# Tuning a minibinder against a Heliorestis nuclease domain

The target comes from a Heliorestis protein containing a Phage-Barnase-EndoU-ColicinE5/D-RelE like nuclease 3 domain.

Target sequence: MKKRIFDPSSRDIQIVGELDLEKVKSLVGVQFPEATVYIYPGAIKHIKKKHADIFETHYFFIPEIIVAPDYIGKNPKEPASIELYKRLNPTLLVAVKLSPKGYLHLSSFYDLDNAEHKIQKRLRTGRIVPYK

Starting binder, 89 residues: NAEGYSKEELKELLSEGIKEIEKAEPLALSELAASLNSEEFKIFSMVMSARRKSKKLGIAVPELDISKEDLVKMVNNPEAFKKFNKKLQ

The site combines the target's Ile5–Pro8 loop, a helical stretch from Asp53 to Glu64, a loop bearing Leu88 and Asn89, and Asp111 on a strand. It offers aromatic surface at Tyr59, Phe60 and Phe61, flanked by acidic groups. The binder approaches with helices 2 and 3.

All structures and outcomes here are computed predictions, not measurements. Each candidate is compared with the parent sequence, the best design up to that point.

## Candidate 1

Problem: What does F41G+S45W+K56Y, all in helix 3, do?

Solution: Computed binding goes down sharply, and no reliable complex emerges. In the parent, Phe41 covers the target's Phe61, Glu64 and Leu88, Ser45 hydrogen-bonds to the Leu88 backbone, and Lys56 grazes Asp53. Glycine removes a ring and tryptophan may crowd a tight spot, but their effects cannot be separated.

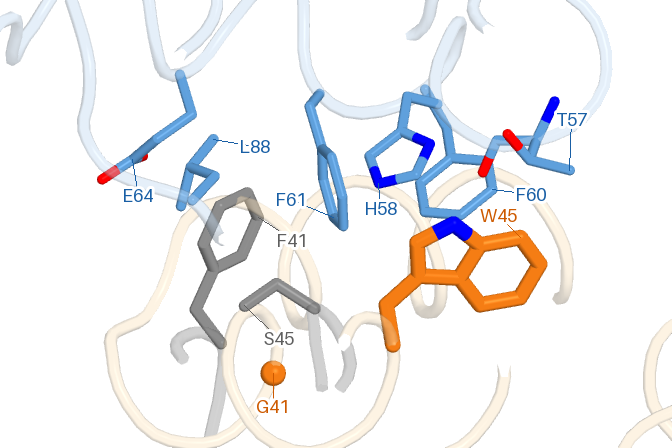
S45W and F41G overlaid on the parent's pose near target Phe61, Glu64 and Leu88, with old side chains gray, new ones orange and target residues blue. In every panel, a dashed line is a polar contact in that particular model; the text follows the consensus of the predictions, so the two can differ.

## Candidate 2

Problem: How does P26F+L29E+R52T fare?

Solution: It comes out far behind in the prediction, with its placement uncertain. The parent's Pro26 rests against the target's Pro8 and Tyr59, Leu29 against Phe60, and Arg52 forms salt bridges with Asp53 and Asp111. Both nonpolar fit and charge pairing are altered, and either could matter.

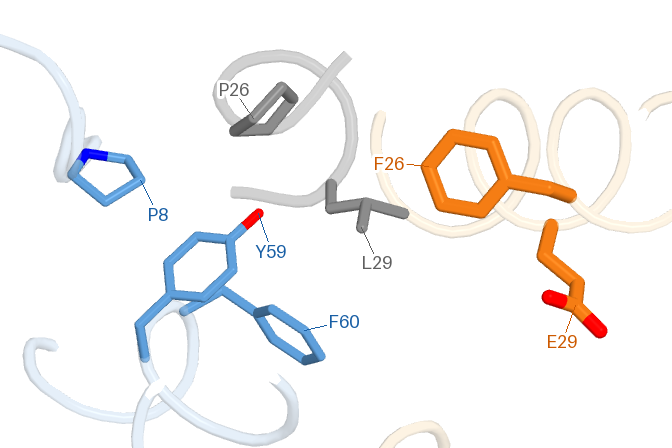
P26F and L29E overlaid on the parent's pose beside target Pro8, Tyr59 and Phe60.

## Candidate 3

Problem: What happens with L29E alone, in helix 2?

Solution: The replacement is computed to be strongly unfavorable, leaving no dependable binding arrangement. The binder's Leu29 lies against the target's Phe60, and a carboxylate there would probably lose water without gaining a partner. This change could by itself account for candidate 2.

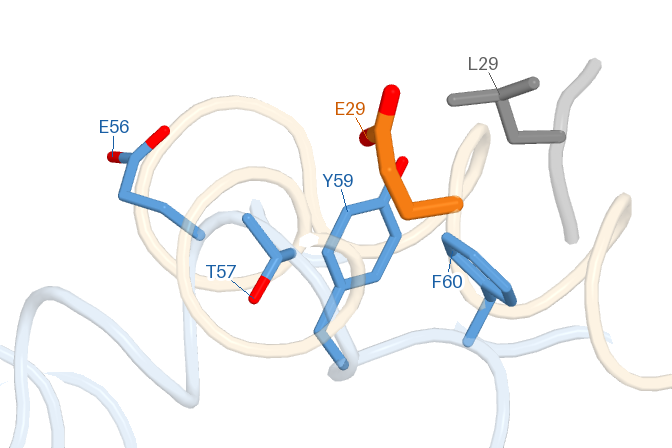
L29E overlaid on the parent's pose near target Tyr59 and Phe60.

## Candidate 4

Problem: And the opposite charge, L29K?

Solution: Computed binding again drops steeply, with no trustworthy complex. Since both charges fare poorly, the surface at the target's Phe60 seems to need leucine's nonpolar character or its shape.

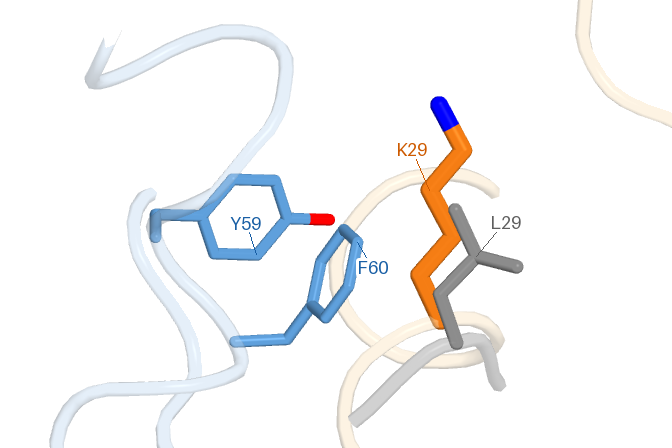
L29K beside target Tyr59 and Phe60.

## Candidate 5

Problem: What is the effect of L36V+R52K+K56I?

Solution: The prediction puts it far behind and cannot place it reliably. The binder's loop residue Leu36 only brushes the target's Lys3, and Lys56 is similarly peripheral. Lysine at 52 keeps the charge but may not span Asp53 and Asp111 as arginine does, though that replacement is not isolated.

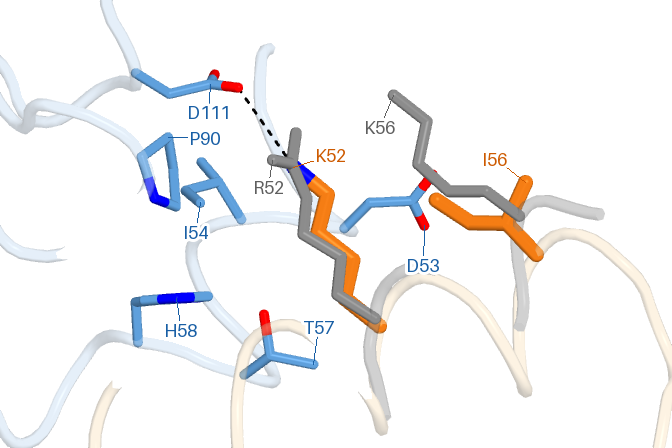
R52K and K56I near target Asp53, Ile54 and Asp111.

## Candidate 6

Problem: Where does E31D+S45A+R52Y land?

Solution: The set is computed to be very unfavorable, and its docking is unresolved. It shortens the side chain meeting the target's Ile5, deletes the hydroxyl bonded to the Leu88 backbone, and removes the charge paired with Asp53 and Asp111. No single replacement can be blamed.

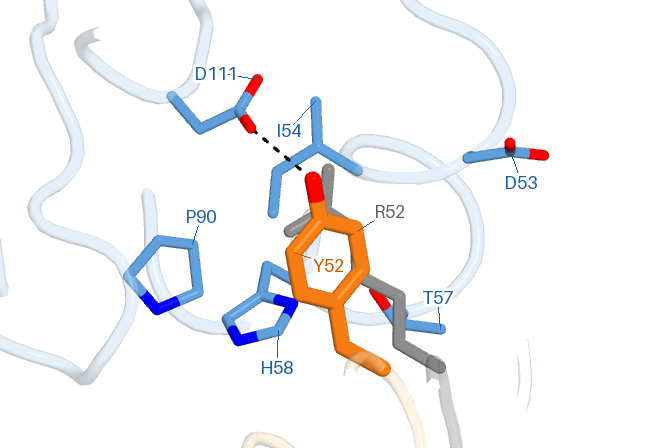
R52Y near target Asp53, Ile54, Pro90 and Asp111.

## Candidate 7

Problem: How does helix 3 respond to S45K+S49E+R51Y?

Solution: Computed binding falls a long way, without a credible complex. The parent's Ser45 and Ser49 hydrogen-bond to the backbone of the target's Leu88 and Asn89, while Arg51 skims Glu56 and Thr57. Long, charged side chains may not fit where serines approach the backbone so closely.

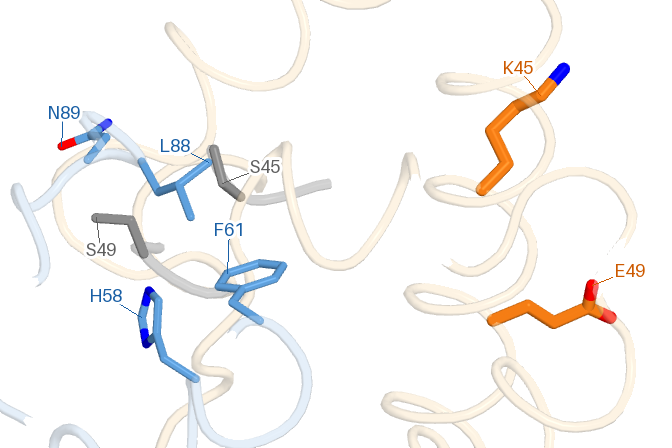
S45K and S49E overlaid on the parent's pose near target Phe61, Leu88 and Asn89.

## Candidate 8

Problem: What follows from E31Q, in helix 2?

Solution: Computed binding goes up, and E31Q enters the parent sequence. Gln31 touches the target's Ile5 just as glutamate did, and the binder's Met48 gains contact with Phe61. A neutral amide of similar size may be easier to hold beside nonpolar isoleucine.

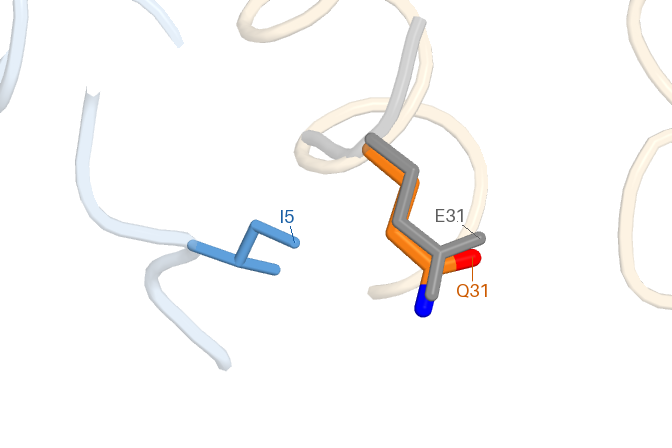
E31Q next to target Ile5.

## Candidate 9

Problem: What does L36V+F41V+R51M do to this parent?

Solution: It comes out behind in the prediction. Val36 keeps the backbone hydrogen bond to the target's Lys3 that Leu36 makes in this parent. Val41 still meets Phe61 and Glu64 but misses Leu88, and Met51 gives up arginine's salt bridge to Glu56. The binder's Leu27 also leaves Asp7. New contacts from Ser45, Met48 and Ser49 to the target's His58 apparently do not compensate.

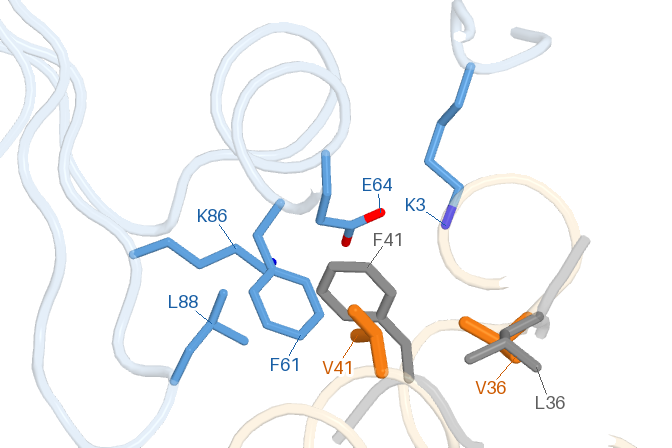
F41V and L36V near target Lys3, Phe61, Glu64 and Leu88.

## Candidate 10

Problem: How does L29M+F41V+R52H compare?

Solution: It is computed to be highly unfavorable, with no settled placement. The replacements reshape the contact with the target's Phe60, shrink the side chain over Phe61 and Leu88, and put a shorter, mostly neutral histidine by Asp53 and Asp111. Candidate 9 still docked with Val41, which casts suspicion on the other two.

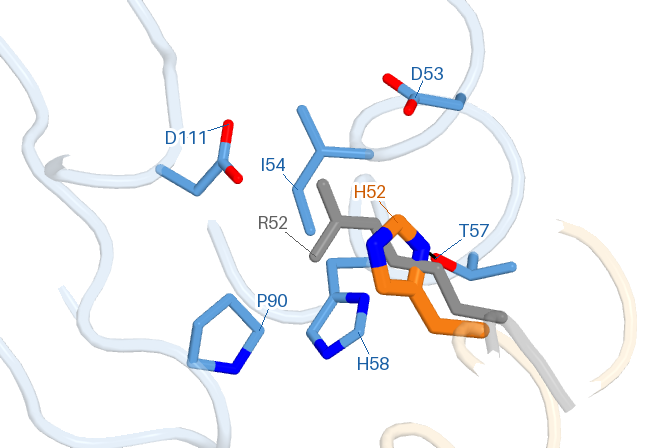
R52H near target Asp53, Ile54 and Asp111.

## Candidate 11

Problem: What results from F41L+R52S+L57K?

Solution: Computed binding goes down. Leu41, like valine, retains the target's Phe61 and Glu64 but not Leu88, which the binder's Lys42 now touches. Ser52 loses the salt bridges and merely grazes Thr57, and position 57 stays off the interface. Ser45 gains bonding to His58, but the binder's links from Met48 to Phe61, Ser49 to Asn89 and Arg51 to Glu56 disappear. Serine probably leaves the space at 52 underfilled.

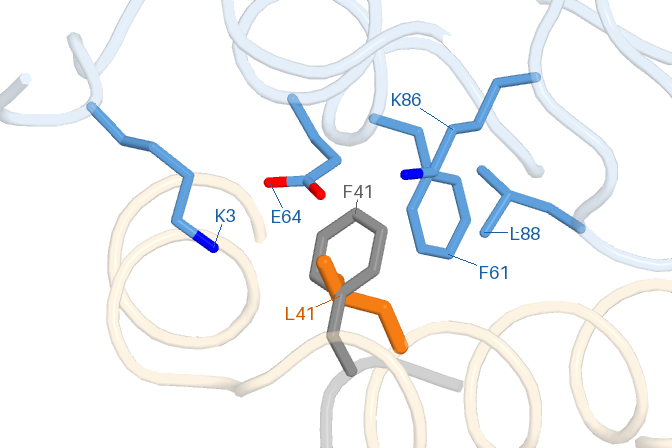
F41L near target Phe61, Glu64 and Leu88.

## Candidate 12

Problem: What about S30W+F41W+K55G?

Solution: This candidate trails far behind in the prediction, and its position on the target is in doubt. The parent's Ser30 hydrogen-bonds to the target's Phe6 backbone, and Lys55 pairs with Glu56. Both side chains are lost, while the tryptophans may crowd the interface and glycine may loosen helix 3.

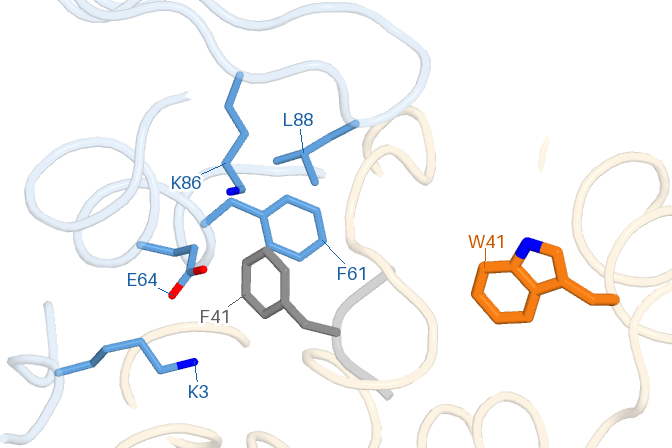
F41W overlaid on the parent's pose near target Phe61, Glu64 and Leu88.

## Candidate 13

Problem: What is the outcome of F41R+R52Y+N85F?

Solution: Computed binding goes up greatly, and all three replacements are carried forward. Arg41 trades contact with the target's Phe61 and Leu88 for a salt bridge to Glu64, despite the like charge of nearby Lys3. Tyr52 gives up salt bridges but lies across Asp53, Ile54, Thr57 and Pro90 and hydrogen-bonds to Asp111. Phe85, in helix 5, makes no lasting contact.

Elsewhere, the binder's Lys55 settles against Asp53, Glu56 and Thr57, while backbone bonds to Lys3 and Phe44's contact with Phe61 are lost. Arg41 and Tyr52 plausibly drive the gain, but neither is isolated. Tyr52 also appears in candidate 6, so its company evidently matters.

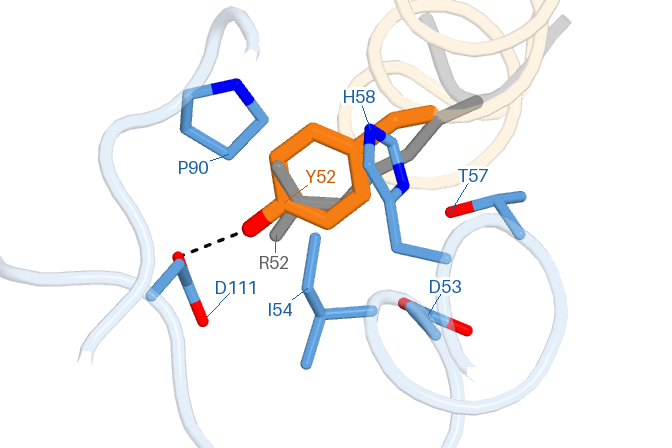
R52Y among target Asp53, Ile54, Thr57, Pro90 and Asp111.

## Candidate 14

Problem: What does L29M do on its own?

Solution: It is computed to be strongly unfavorable, and no reliable complex forms. Methionine is nonpolar too, so together with the glutamate and lysine results, this suggests that leucine's branched shape matters against the target's Phe60.

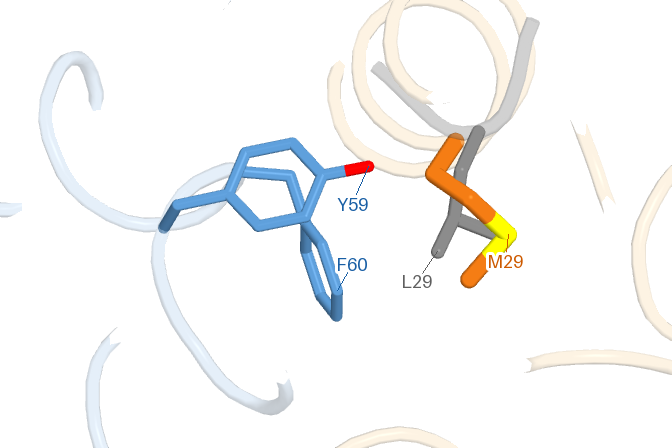
L29M beside target Tyr59 and Phe60.

## Candidate 15

Problem: How does L29M+M46L+K55R perform?

Solution: Computed binding goes down substantially. Met29 still touches the target's Phe60, and position 46 has no stable contact before or after. Arg55 moves the salt bridge from Glu56 to Asp53 and leaves Thr57. These contacts hardly explain so large a drop, but candidate 14 points to Met29.

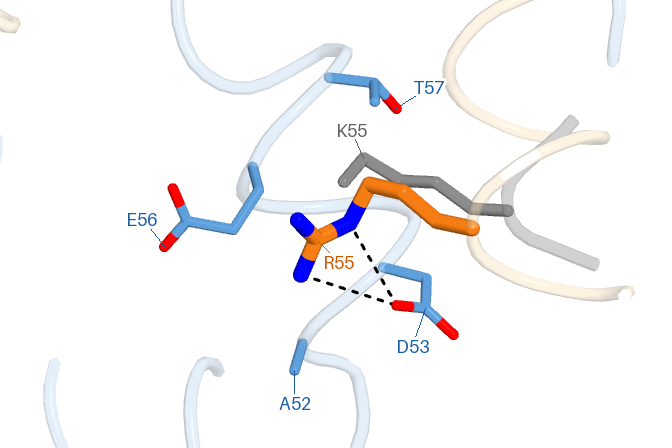
K55R near target Asp53, Glu56 and Thr57.

## Candidate 16

Problem: What does M46L+K55R+K87A yield?

Solution: It comes out ahead in the prediction, and the replacements are kept. Arg55 again pairs with the target's Asp53, Leu46 brushes Asn89, and position 87 in helix 5 remains off the interface. The binder's Ser45 gains contact with Phe61, while Ser49 loses its bond to the Asn89 backbone. The contrast with candidate 15 further implicates Met29, although K87A also differs, and credit for the gain cannot be assigned.

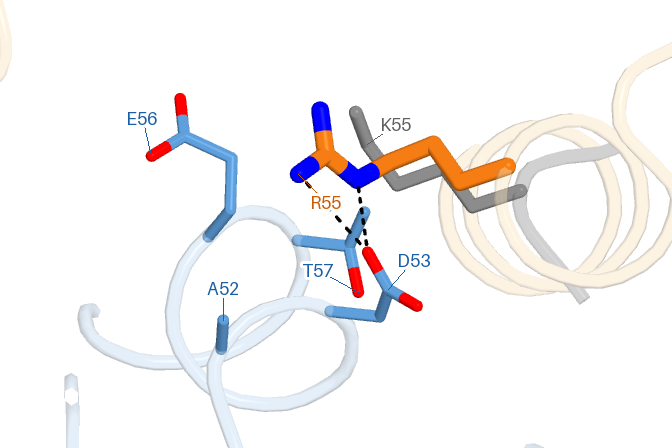
K55R beside target Ala52, Asp53, Glu56 and Thr57.

## The resulting design

Candidate 16 is the best overall, carrying E31Q+F41R+M46L+R52Y+K55R+N85F+K87A. It is far ahead of the start in the prediction, with a confidently modelled interface.

Final sequence: NAEGYSKEELKELLSEGIKEIEKAEPLALSQLAASLNSEERKIFSLVMSARYKSRKLGIAVPELDISKEDLVKMVNNPEAFKKFFKALQ

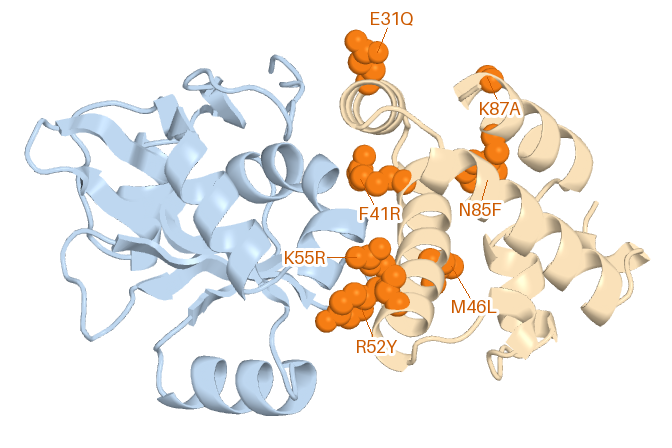
The final complex, with the target pale blue, the binder pale orange and side chains that differ from the start as orange spheres.

## What this target wants

The predictions favor a nonpolar center, with the binder's Pro26, Leu29, Ala33, Phe44 and Met48 covering the target's Tyr59, Phe60 and Phe61. Leucine at 29 has the clearest support, since glutamate, lysine and methionine each sharply lower computed binding. Beside the target's Ile5, neutral Gln31 is preferred to glutamate.

Around that center, they favor long side chains that meet the target's acids: Arg41 at Glu64, Arg55 at Asp53, and Tyr52, whose ring reaches Ile54 and Pro90 while its hydroxyl can bond to Asp111. These were gained in groups, so their individual worth is uncertain.

Small serines at 30, 45 and 49 suit the close approach to the target's loops. On evidence from combined replacements only, the predictions advise against bulky or charged residues there, and against shrinking position 41 or 52.